# Designing a Minibinder Against Peptide Deformylase

A surface made largely of short side chains gives a binder little to grip. The site considered here, on peptide deformylase from an unclassified Chloroflexota bacterium, centred on an alanine-rich helical stretch flanked by charged residues and loops. The problem was to cover its nonpolar surface while accommodating the polar groups around it.

Target sequence: MAIRQIGDPVLHAPAKRPTLPKAELEALVARMFASMVAAQGIGIAAPQVGVALRIAIMDVDEAGIVAIDPRIEWTSDELEDTSEGCLSVRGFYGMLQRPAAARLVALDLNARRFTLEGDELGAQCMLHETDHLSGTLYVQHLRSREDLRSVDPDETEEVTA

Starting binder, 83 residues: DDADRIEELLEDDDDLEDDDEDEAELFLLAARLFFRARRRSKNKVKFKPLYKAFKDAAIAFLGGDPEAFRDALRAFLEAFREQ

The two are predicted to dock like this:
């Protein structure tokens, strides 16, 4: 399954709250997971596989957390410099600032509410993935065009989705 | 149950003409088991072998390598039953 790239309309519009049956959610999440790991990502959002639904996987430390209709409930006032890549901005990474910590509320695959708190890469992943669900890519947070850098083809870096 | 169905499909290996439909069913069943185990997991260290096996299966599934996929699923089922 091909990862949609910047410029594809599905990436630039808000996604919708899913109303799919559980079996269809499970099938979609399975496809998303496969696409994420094959592309060596640590997260993925459903728009990146062409589906305009508010669904994300956050996989920092191989956690495999599935979040249905995730919402950022809180972010810290403290900011942190981040280096982010995105599966949908192939060949690049960017240097930007993010809140140093965040809290996310979502539903799991059984439609039960859960909260996830994190800092560092965990917070970065939560914010990156929920941005996708609002039609926002990390490049829109860059302070200047010079903060977007190309990736050396011989180097492999973990990529937030 | 889903684990028994995976084992059944892996042992019934004599109809290669339907591999694409069988492989998709196998992957979906494995995914359901994986995410169920993820939700129930209390120990990240004990979960890692299952994560590794499912990741291998997902990569082989997308790569269109039926032998690698079936091998990865056998490893996945073993890891799942150790949970």
């Amino acid at each position: 399954m091909a990862i949609r790239q910047i410029g594809d309309p599905v990436l630039h519009a808000p996604a919708k709250r899913p109303t799919l049956p559980k079996a269809e959610l499970e099938a979609l999440v399975a496809r998303m997971f496969a696409s994420m790991v094959a592309a060596q990502g640590i997260g993925i959002a459903a728009p990146q596989v062409g589906v305009a639904l508010r669904i994300a996987i956050m996989d920092v430390d191989e956690a495999g957390i599935v979040a249905i209709d995730p919402r950022i409930e809180w972010t810290s006032d403290e900011l942190e410099d981040t280096s982010e890549g995105c599966l949908s901005v192939r060949g690049f990474y960017g240097m930007l600032q993010r809140p140093a910590a965040a809290r996310l509320v979502a539903l799991d695959l059984n439609a039960r509410r859960f909260t996830l708190e994190g800092d560092e890469l965990g917070a970065q992943c939560m914010l990156h993935e929920t941005d996708h669900l609002s039609g926002t890519l990390y490049v829109q947070h860059l302070r200047s065009r010079e903060d977007l850098r190309s990736v050396d083809p011989d180097e492999t870096e973990e990529v937030t989705a | 149950d889903d684990a028994d169905r995976i084992e059944e499909l892996l042992e019934d290996d004599d109809d290669l003409e339907d591999d694409d439909e069988d492989e998709a069913e196998l992957f979906l069943l494995a995914a359901r088991l994986f995410f169920r185990a993820r939700r129930r997991s209390k120990n990240k260290v004990k979960f890692k072998p299952l994560y590794k096996a499912f990741k291998d299966a997902a990569i082989a599934f997308l790569g269109g390598d039926p032998e690698a996929f079936r091998d990865a699923l056998r490893a996945f089922l073993e890891a799942f039953r150790e949970q």

All structures and binding outcomes were computed from models, and none was measured.

In the starting design, Phe27, Leu28 and Phe35 of binder helix 2 and Lys55, Ala58 and Leu62 of helix 3 lay against the target. Each trial mutated the best design so far, called the current lead, and was compared with it. Residues below belong to the binder unless assigned to the target.

## Trial 1: Phe35 to Gln and Leu62 to Glu

This variant was thought to leave the binder far less able to bind the target. Phe35 had rested on target Phe33, and Leu62 on target Ala34. With both replaced by polar residues, the model found no reliable binding arrangement. Loss of nonpolar contact was a plausible cause, but the two mutations could not be judged separately.

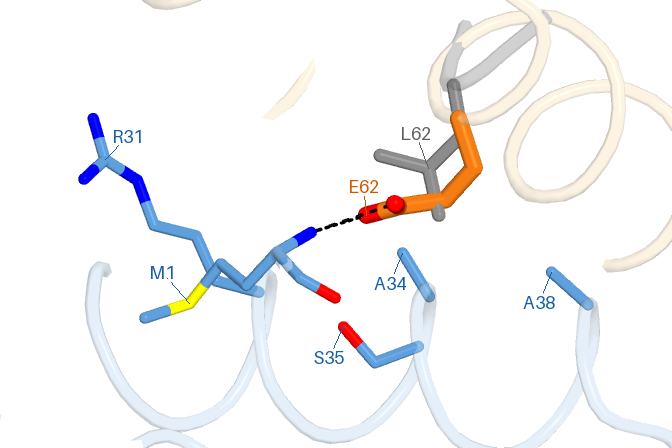
Leu62 to Glu near target Met1, Ala34 and Ala38, with the old side chain gray, the new one orange and target residues blue. Here and below, any dashes link polar atoms that lie close in one sampled model; some don't hold up in repeat predictions, and the text doesn't count them.

## Trial 2: Ala31 to Phe and Arg39 to Met

When these mutations were applied, binding was expected to weaken sharply. Neither original helix 2 residue had touched the target consistently. Phe31 reached target Glu26, Val29, Ala30, Phe33 and Leu109, while Met39 grazed target Asp108. The binder shifted, and although Lys55 gained a salt bridge to target Glu62, Phe35 lost its hold on target Phe33. The new ring may have displaced a more useful one.

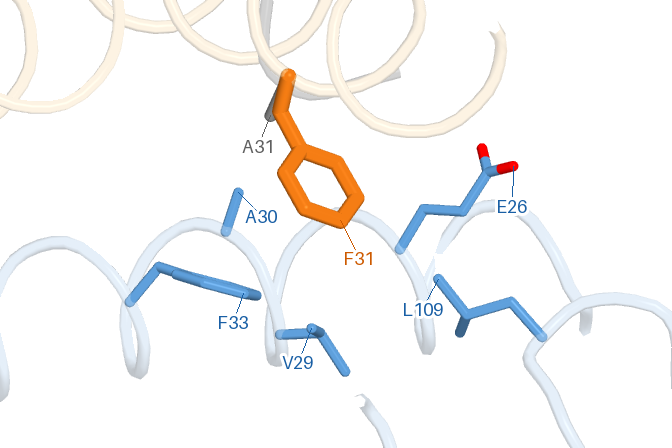
Ala31 to Phe, with target Glu26, Val29, Ala30, Phe33 and Leu109.

## Trial 3: Leu28 to Lys and Ala31 to Ile

All told, this variant was predicted to bind far more weakly. Leu28 had lain against target Glu26, so a lysine might have offered a salt bridge, but no dependable complex emerged. Either the loss of leucine or the added bulk at position 31 could have been responsible.

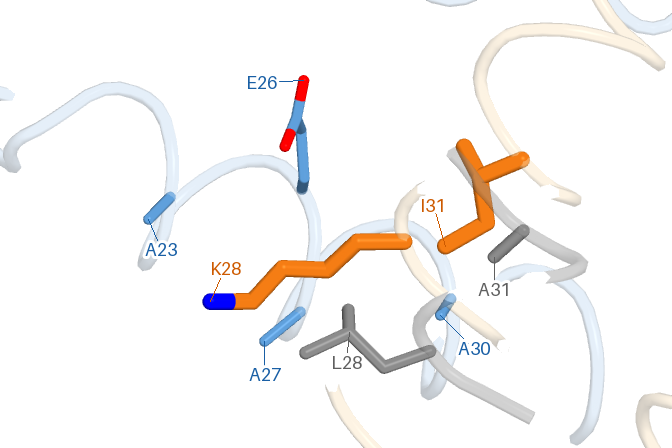
Leu28 to Lys and Ala31 to Ile, with target Ala23, Glu26, Ala27 and Ala30.

## Trial 4: Ala58 to Gly

The Gly58 variant was thought to leave the binder about as able to bind as before, and the current lead was kept. The alanine methyl group had touched target Ala34 and Val37, whereas glycine only brushed target Ala34. Elsewhere, Arg39 came to rest against target Glu62. The methyl group was apparently dispensable.

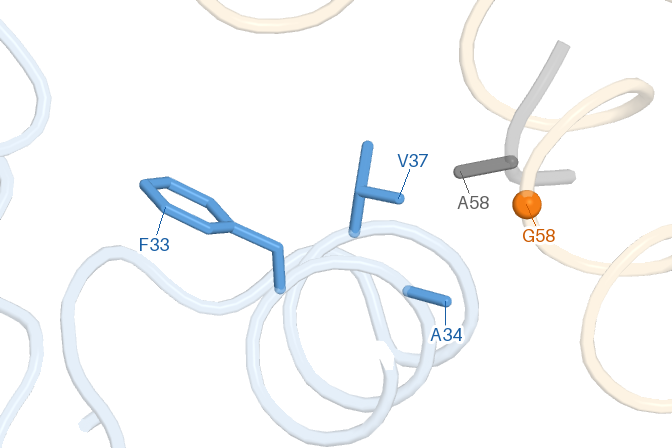
Ala58 to Gly, with target Phe33, Ala34 and Val37.

## Trial 5: Tyr51 to Trp

With tryptophan at position 51, predicted binding weakened greatly. Tyr51, on helix 3, had made only glancing contact with target Val37, yet its replacement left the binder without a credible placement. That contact did not explain so large an effect, though the broader indole ring may have fitted poorly.

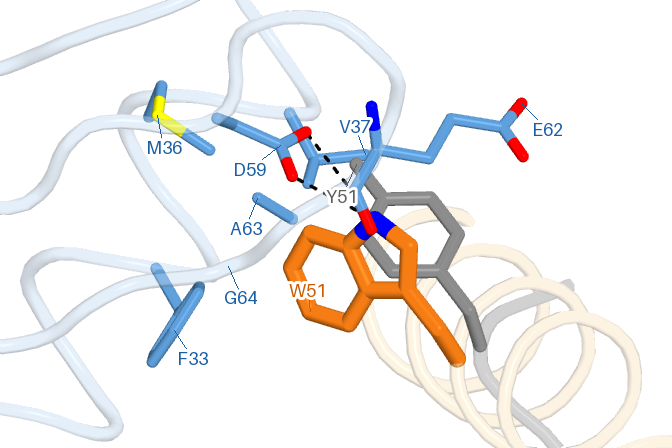
Tyr51 to Trp, with target Phe33, Val37, Asp59 and Glu62.

## Trial 6: Ala58 to Phe

Overall, the Phe58 variant was computed to bind much more weakly. Alanine had sat against target Ala34 and Val37, and with a ring in its place the model could not settle on a complex. Since glycine had been tolerated, the helices probably approached too closely here for a large side chain.

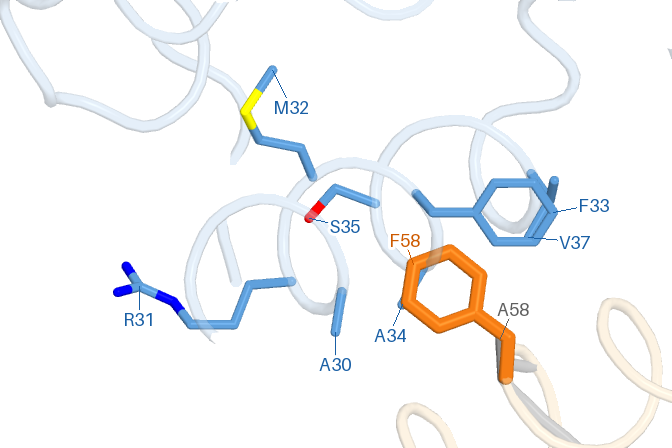
Ala58 to Phe, laid onto the current lead's pose, with target Phe33, Ala34 and Val37.

## Trial 7: Phe27 to Asn

This mutation was thought to leave the binder much less able to bind. Phe27 had covered target Ala30 and Ala34, while asparagine instead formed a hydrogen bond to the backbone of target Ala30. Tyr51 settled onto target Val37, but Leu62 left target Ala34. The hydrogen bond seemed a poor exchange for a flat ring lying across exposed methyl groups.

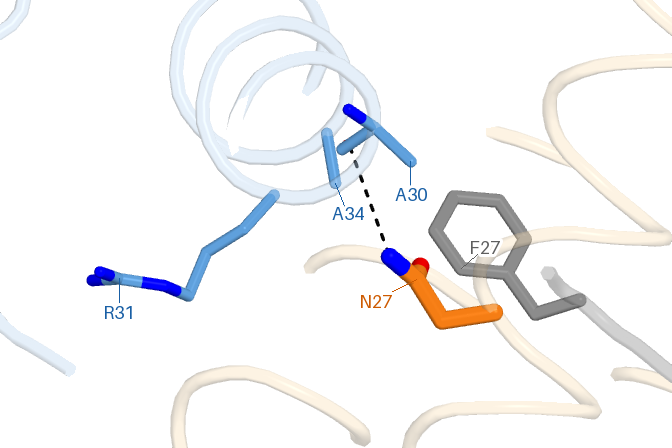
Phe27 to Asn, with target Ala30, Arg31 and Ala34.

## Trial 8: Ala31 to Ile and Phe35 to Leu

When both mutations were made, binding was expected to fall steeply. Ala31 had made no lasting contact, Phe35 had met target Phe33, and the variant had no trustworthy bound structure. Leucine preserved nonpolar character but not the aromatic ring. However, Ile31 had also been present in trial 3 and could itself have caused the loss.

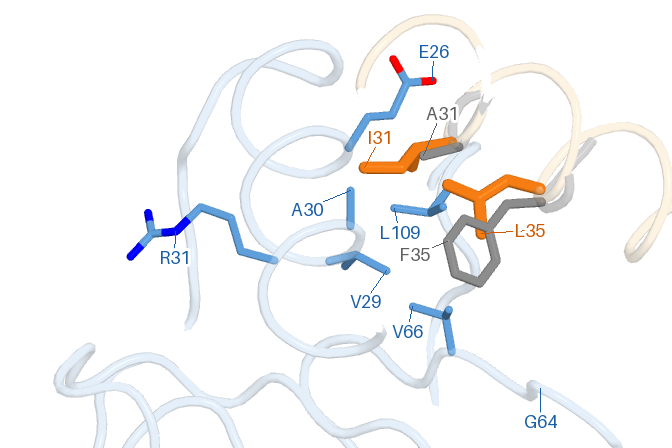
Phe35 to Leu and Ala31 to Ile, laid onto the current lead's pose, with target Val29, Ala30, Val66 and Leu109.

## Trial 9: Leu62 to Val

On balance, the Val62 variant was predicted to bind more weakly. Valine kept leucine's contact with target Ala34 and added target Ala38. The binder also moved, and Lys55 formed salt bridges with target Asp59 and Glu62. These gains did not explain the decline; the shorter, β-branched side chain may have favored a poorer overall fit.

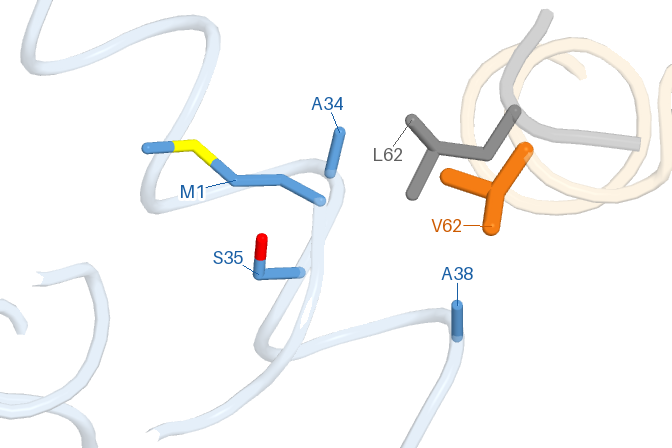
Leu62 to Val, with target Met1, Ala34 and Ala38.

## Trial 10: Leu28 to Gly and Ile59 to Leu

This pair was thought to leave the binder less able to bind. Gly28 gave up the contact with target Glu26. On helix 3, Leu59 lay against target Val37 and Ala38, where isoleucine had only skimmed the latter. Arg32 gained a salt bridge to target Glu26 and Ala58 reached target Phe33, but Arg39 approached the similarly charged target Arg112. That repulsion, the missing leucine or glycine's weak helix propensity may have outweighed the gains.

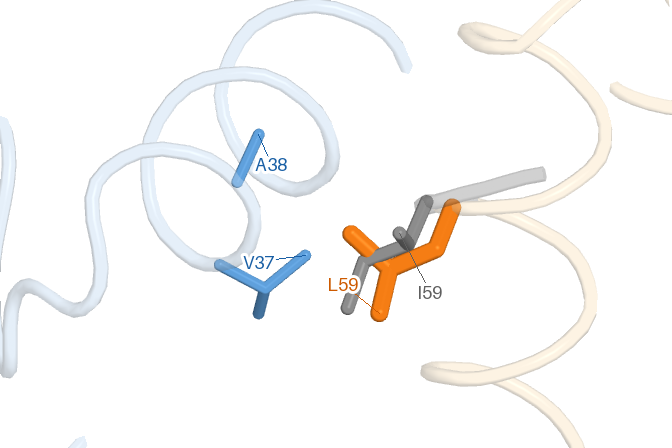
Ile59 to Leu, with target Val37 and Ala38.

## Trial 11: Phe27 to Leu and Leu62 to Glu

With these mutations applied, modelled binding weakened greatly. Leu27 still touched target Ala30 but no longer reached target Ala34. Glu62 traded leucine's contact with target Ala34 for one with target Ala38 and a hydrogen bond to the backbone of target Met1. In light of trial 7, the missing ring was a likely cause, although neither mutation was isolated.

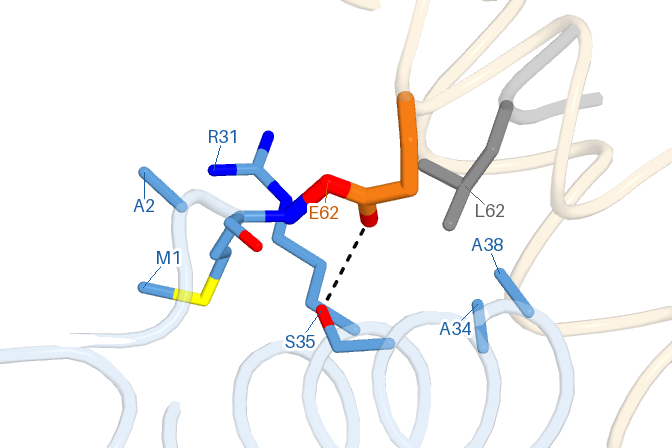
Leu62 to Glu, with target Met1, Ala34 and Ala38.

## Trial 12: Arg38 to Ile

All told, the Ile38 variant was predicted to bind far more weakly. Arg38, on helix 2, had just reached Ala63 in a target loop, and isoleucine yielded no convincing complex. A branched hydrocarbon cannot form hydrogen bonds and may have been ill suited to the loop's backbone.

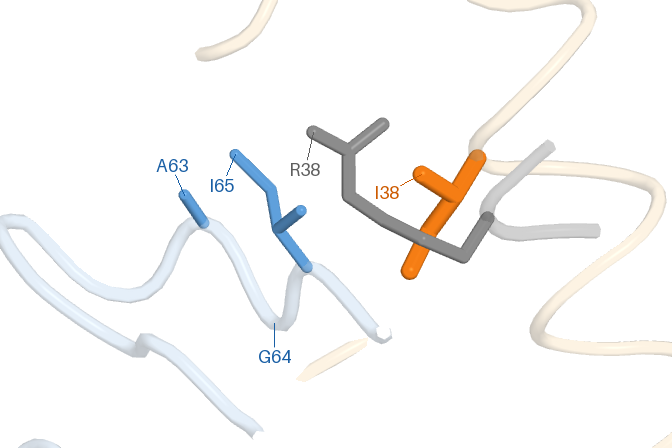
Arg38 to Ile, with target Ala63, Gly64 and Ile65.

## Trial 13: Phe27 to Ile

This variant was thought to leave the binder far less able to bind. The ring that had spanned target Ala30 and Ala34 was gone, and no reliable pose remained. Together with the asparagine and leucine variants, this suggested that position 27 needed the breadth of a ring as well as nonpolar character.

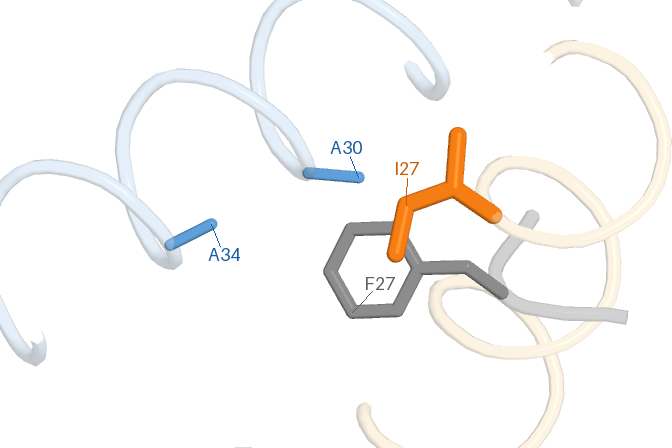
Phe27 to Ile, with target Ala30 and Ala34.

## Trial 14: Arg38 to Ser

When serine was introduced, binding was expected to strengthen greatly, and this variant became the current lead. Where arginine had scarcely touched target Ala63, serine formed hydrogen bonds to the backbone of target Ala63 and Gly64. Arg32 gained a salt bridge to target Glu26, while Arg39 gained one to target Asp108 and leaned on target Phe114. A small polar residue probably let helix 2 seat against the loop as neither arginine nor isoleucine could.

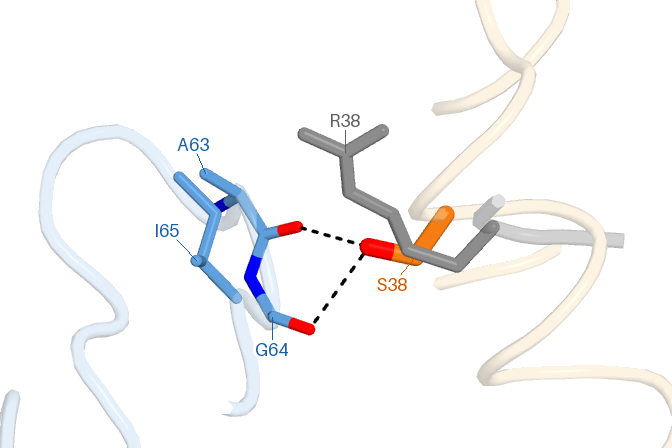
Arg38 to Ser, with target Ala63, Gly64 and Ile65.

## Trial 15: Leu28 to Phe

Overall, this variant was computed to bind much more weakly than the Ser38 lead. Leu28 now lay against target Glu26 and Ala27, and phenylalanine touched the same residues. The contacts therefore left the loss unexplained, though the rigid ring may have been harder to accommodate.

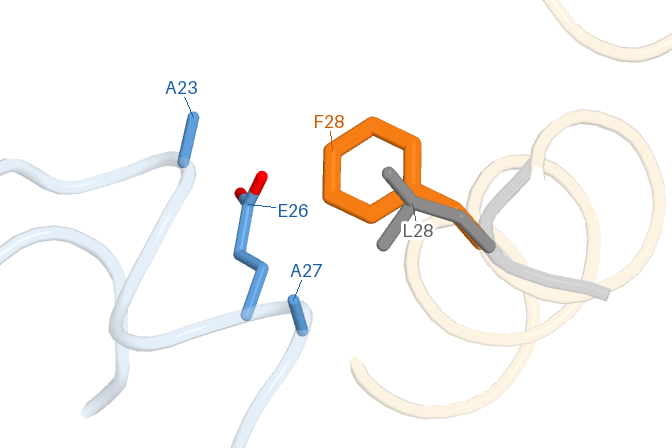
Leu28 to Phe, with target Ala23, Glu26 and Ala27.

## Trial 16: Ala58 to Gly and Leu62 to Glu

This pair was thought to leave the binder better able to bind, and it joined Ser38 in the current lead. Ala58 had pressed on target Phe33 and Ala34, whereas glycine lightly touched target Ala34 and Val37. Glu62 kept leucine's contact with target Ala34, added target Ala38 and formed a hydrogen bond to the backbone of target Met1. Phe61 also reached target Arg31. In exchange, Phe34 left target Phe33, Arg39 left target Phe114, and Ser38 lost its bond to target Gly64.

Glycine may have let helix 3 settle so that glutamate served as both a packing and a polar group. Neither mutation could take sole credit: Gly58 had been neutral in the starting design, and Glu62 had previously appeared only in weaker variants lacking Phe27 or Phe35.

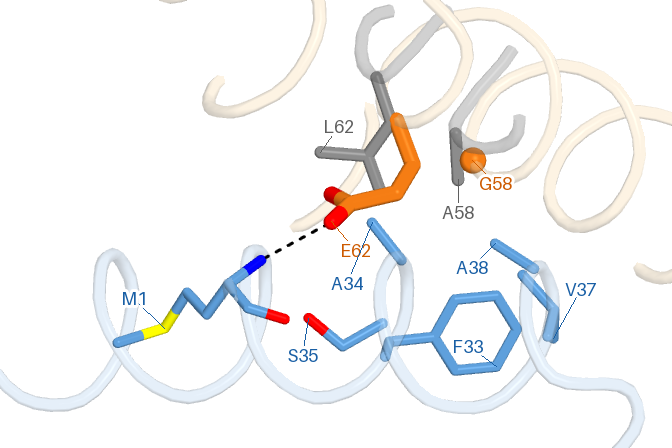
Leu62 to Glu and Ala58 to Gly, with target Met1, Phe33, Ala34, Val37 and Ala38.

## Trial 17: Ala24 to Glu and Leu28 to Phe

With both mutations applied, predicted binding weakened sharply. Ala24, on helix 2, had made no consistent contact, while glutamate formed a salt bridge with target Arg31. Phe28 retained leucine's contacts with target Glu26 and Ala27 and added target Ala23. Given trial 15, Phe28 was the likelier liability, and the value of Glu24 remained unknown.

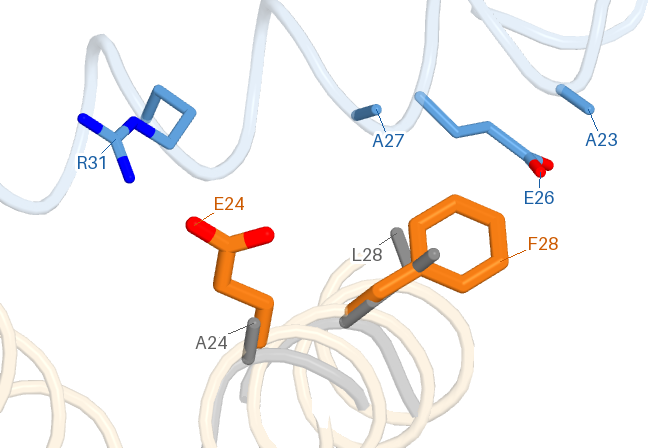
Leu28 to Phe and Ala24 to Glu, with target Ala23, Glu26, Ala27 and Arg31.

## What the target wants from a binder

The best design came from trial 16 and carried Arg38 to Ser, Ala58 to Gly and Leu62 to Glu. Its interface was modelled with confidence, and it was predicted to bind far better than the starting design.

Final sequence: DDADRIEELLEDDDDLEDDDEDEAELFLLAARLFFRASRRSKNKVKFKPLYKAFKDAGIAFEGGDPEAFRDALRAFLEAFREQ

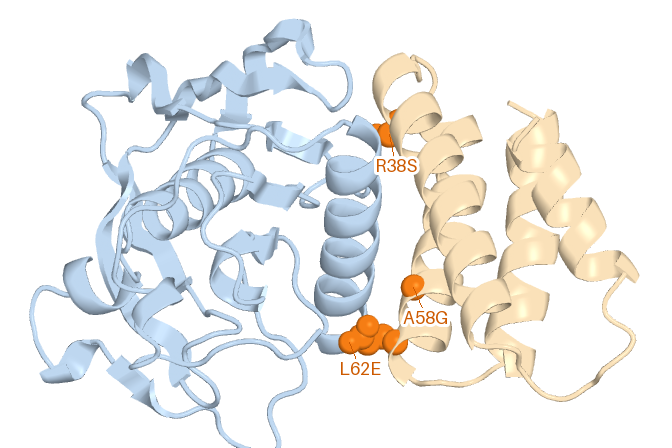
The final complex, with the target pale blue, the binder pale orange and side chains that differ from the start as orange spheres.

The predictions favored a nonpolar centre, with Phe27 across target Ala30 and Ala34, Leu28 against target Glu26 and Ala27, and Phe35 among target Val29, Phe33, Val66 and Leu109. Tyr51 and Phe54 also met target Phe33, Lys55 and Ile59 covered target Val37, and Phe61 rested on target Arg31. Small residues suited the close approaches: alanine at position 31, and glycine or alanine at 58.

Around this centre, the predictions favored well-placed polar groups, above all a small hydrogen-bonding residue at position 38 for the backbone of target Ala63. Glu62, in the company of Gly58, bonded to the backbone of target Met1, and Tyr51 bonded to target Asp59. Arg32 and Arg39 paired with target Glu26 and Asp108, although Arg39 remained near target Arg112.

The models argued against replacing Phe27, placing phenylalanine at 28 or 58, and using isoleucine at 38, tryptophan at 51 or valine at 62. Enlarging Ala31 and replacing Phe35 also looked unfavorable, but were tested only alongside other mutations. Added contacts often accompanied weaker predicted binding, so the predictions favored side chains that fitted the available space and preserved the central aromatic packing.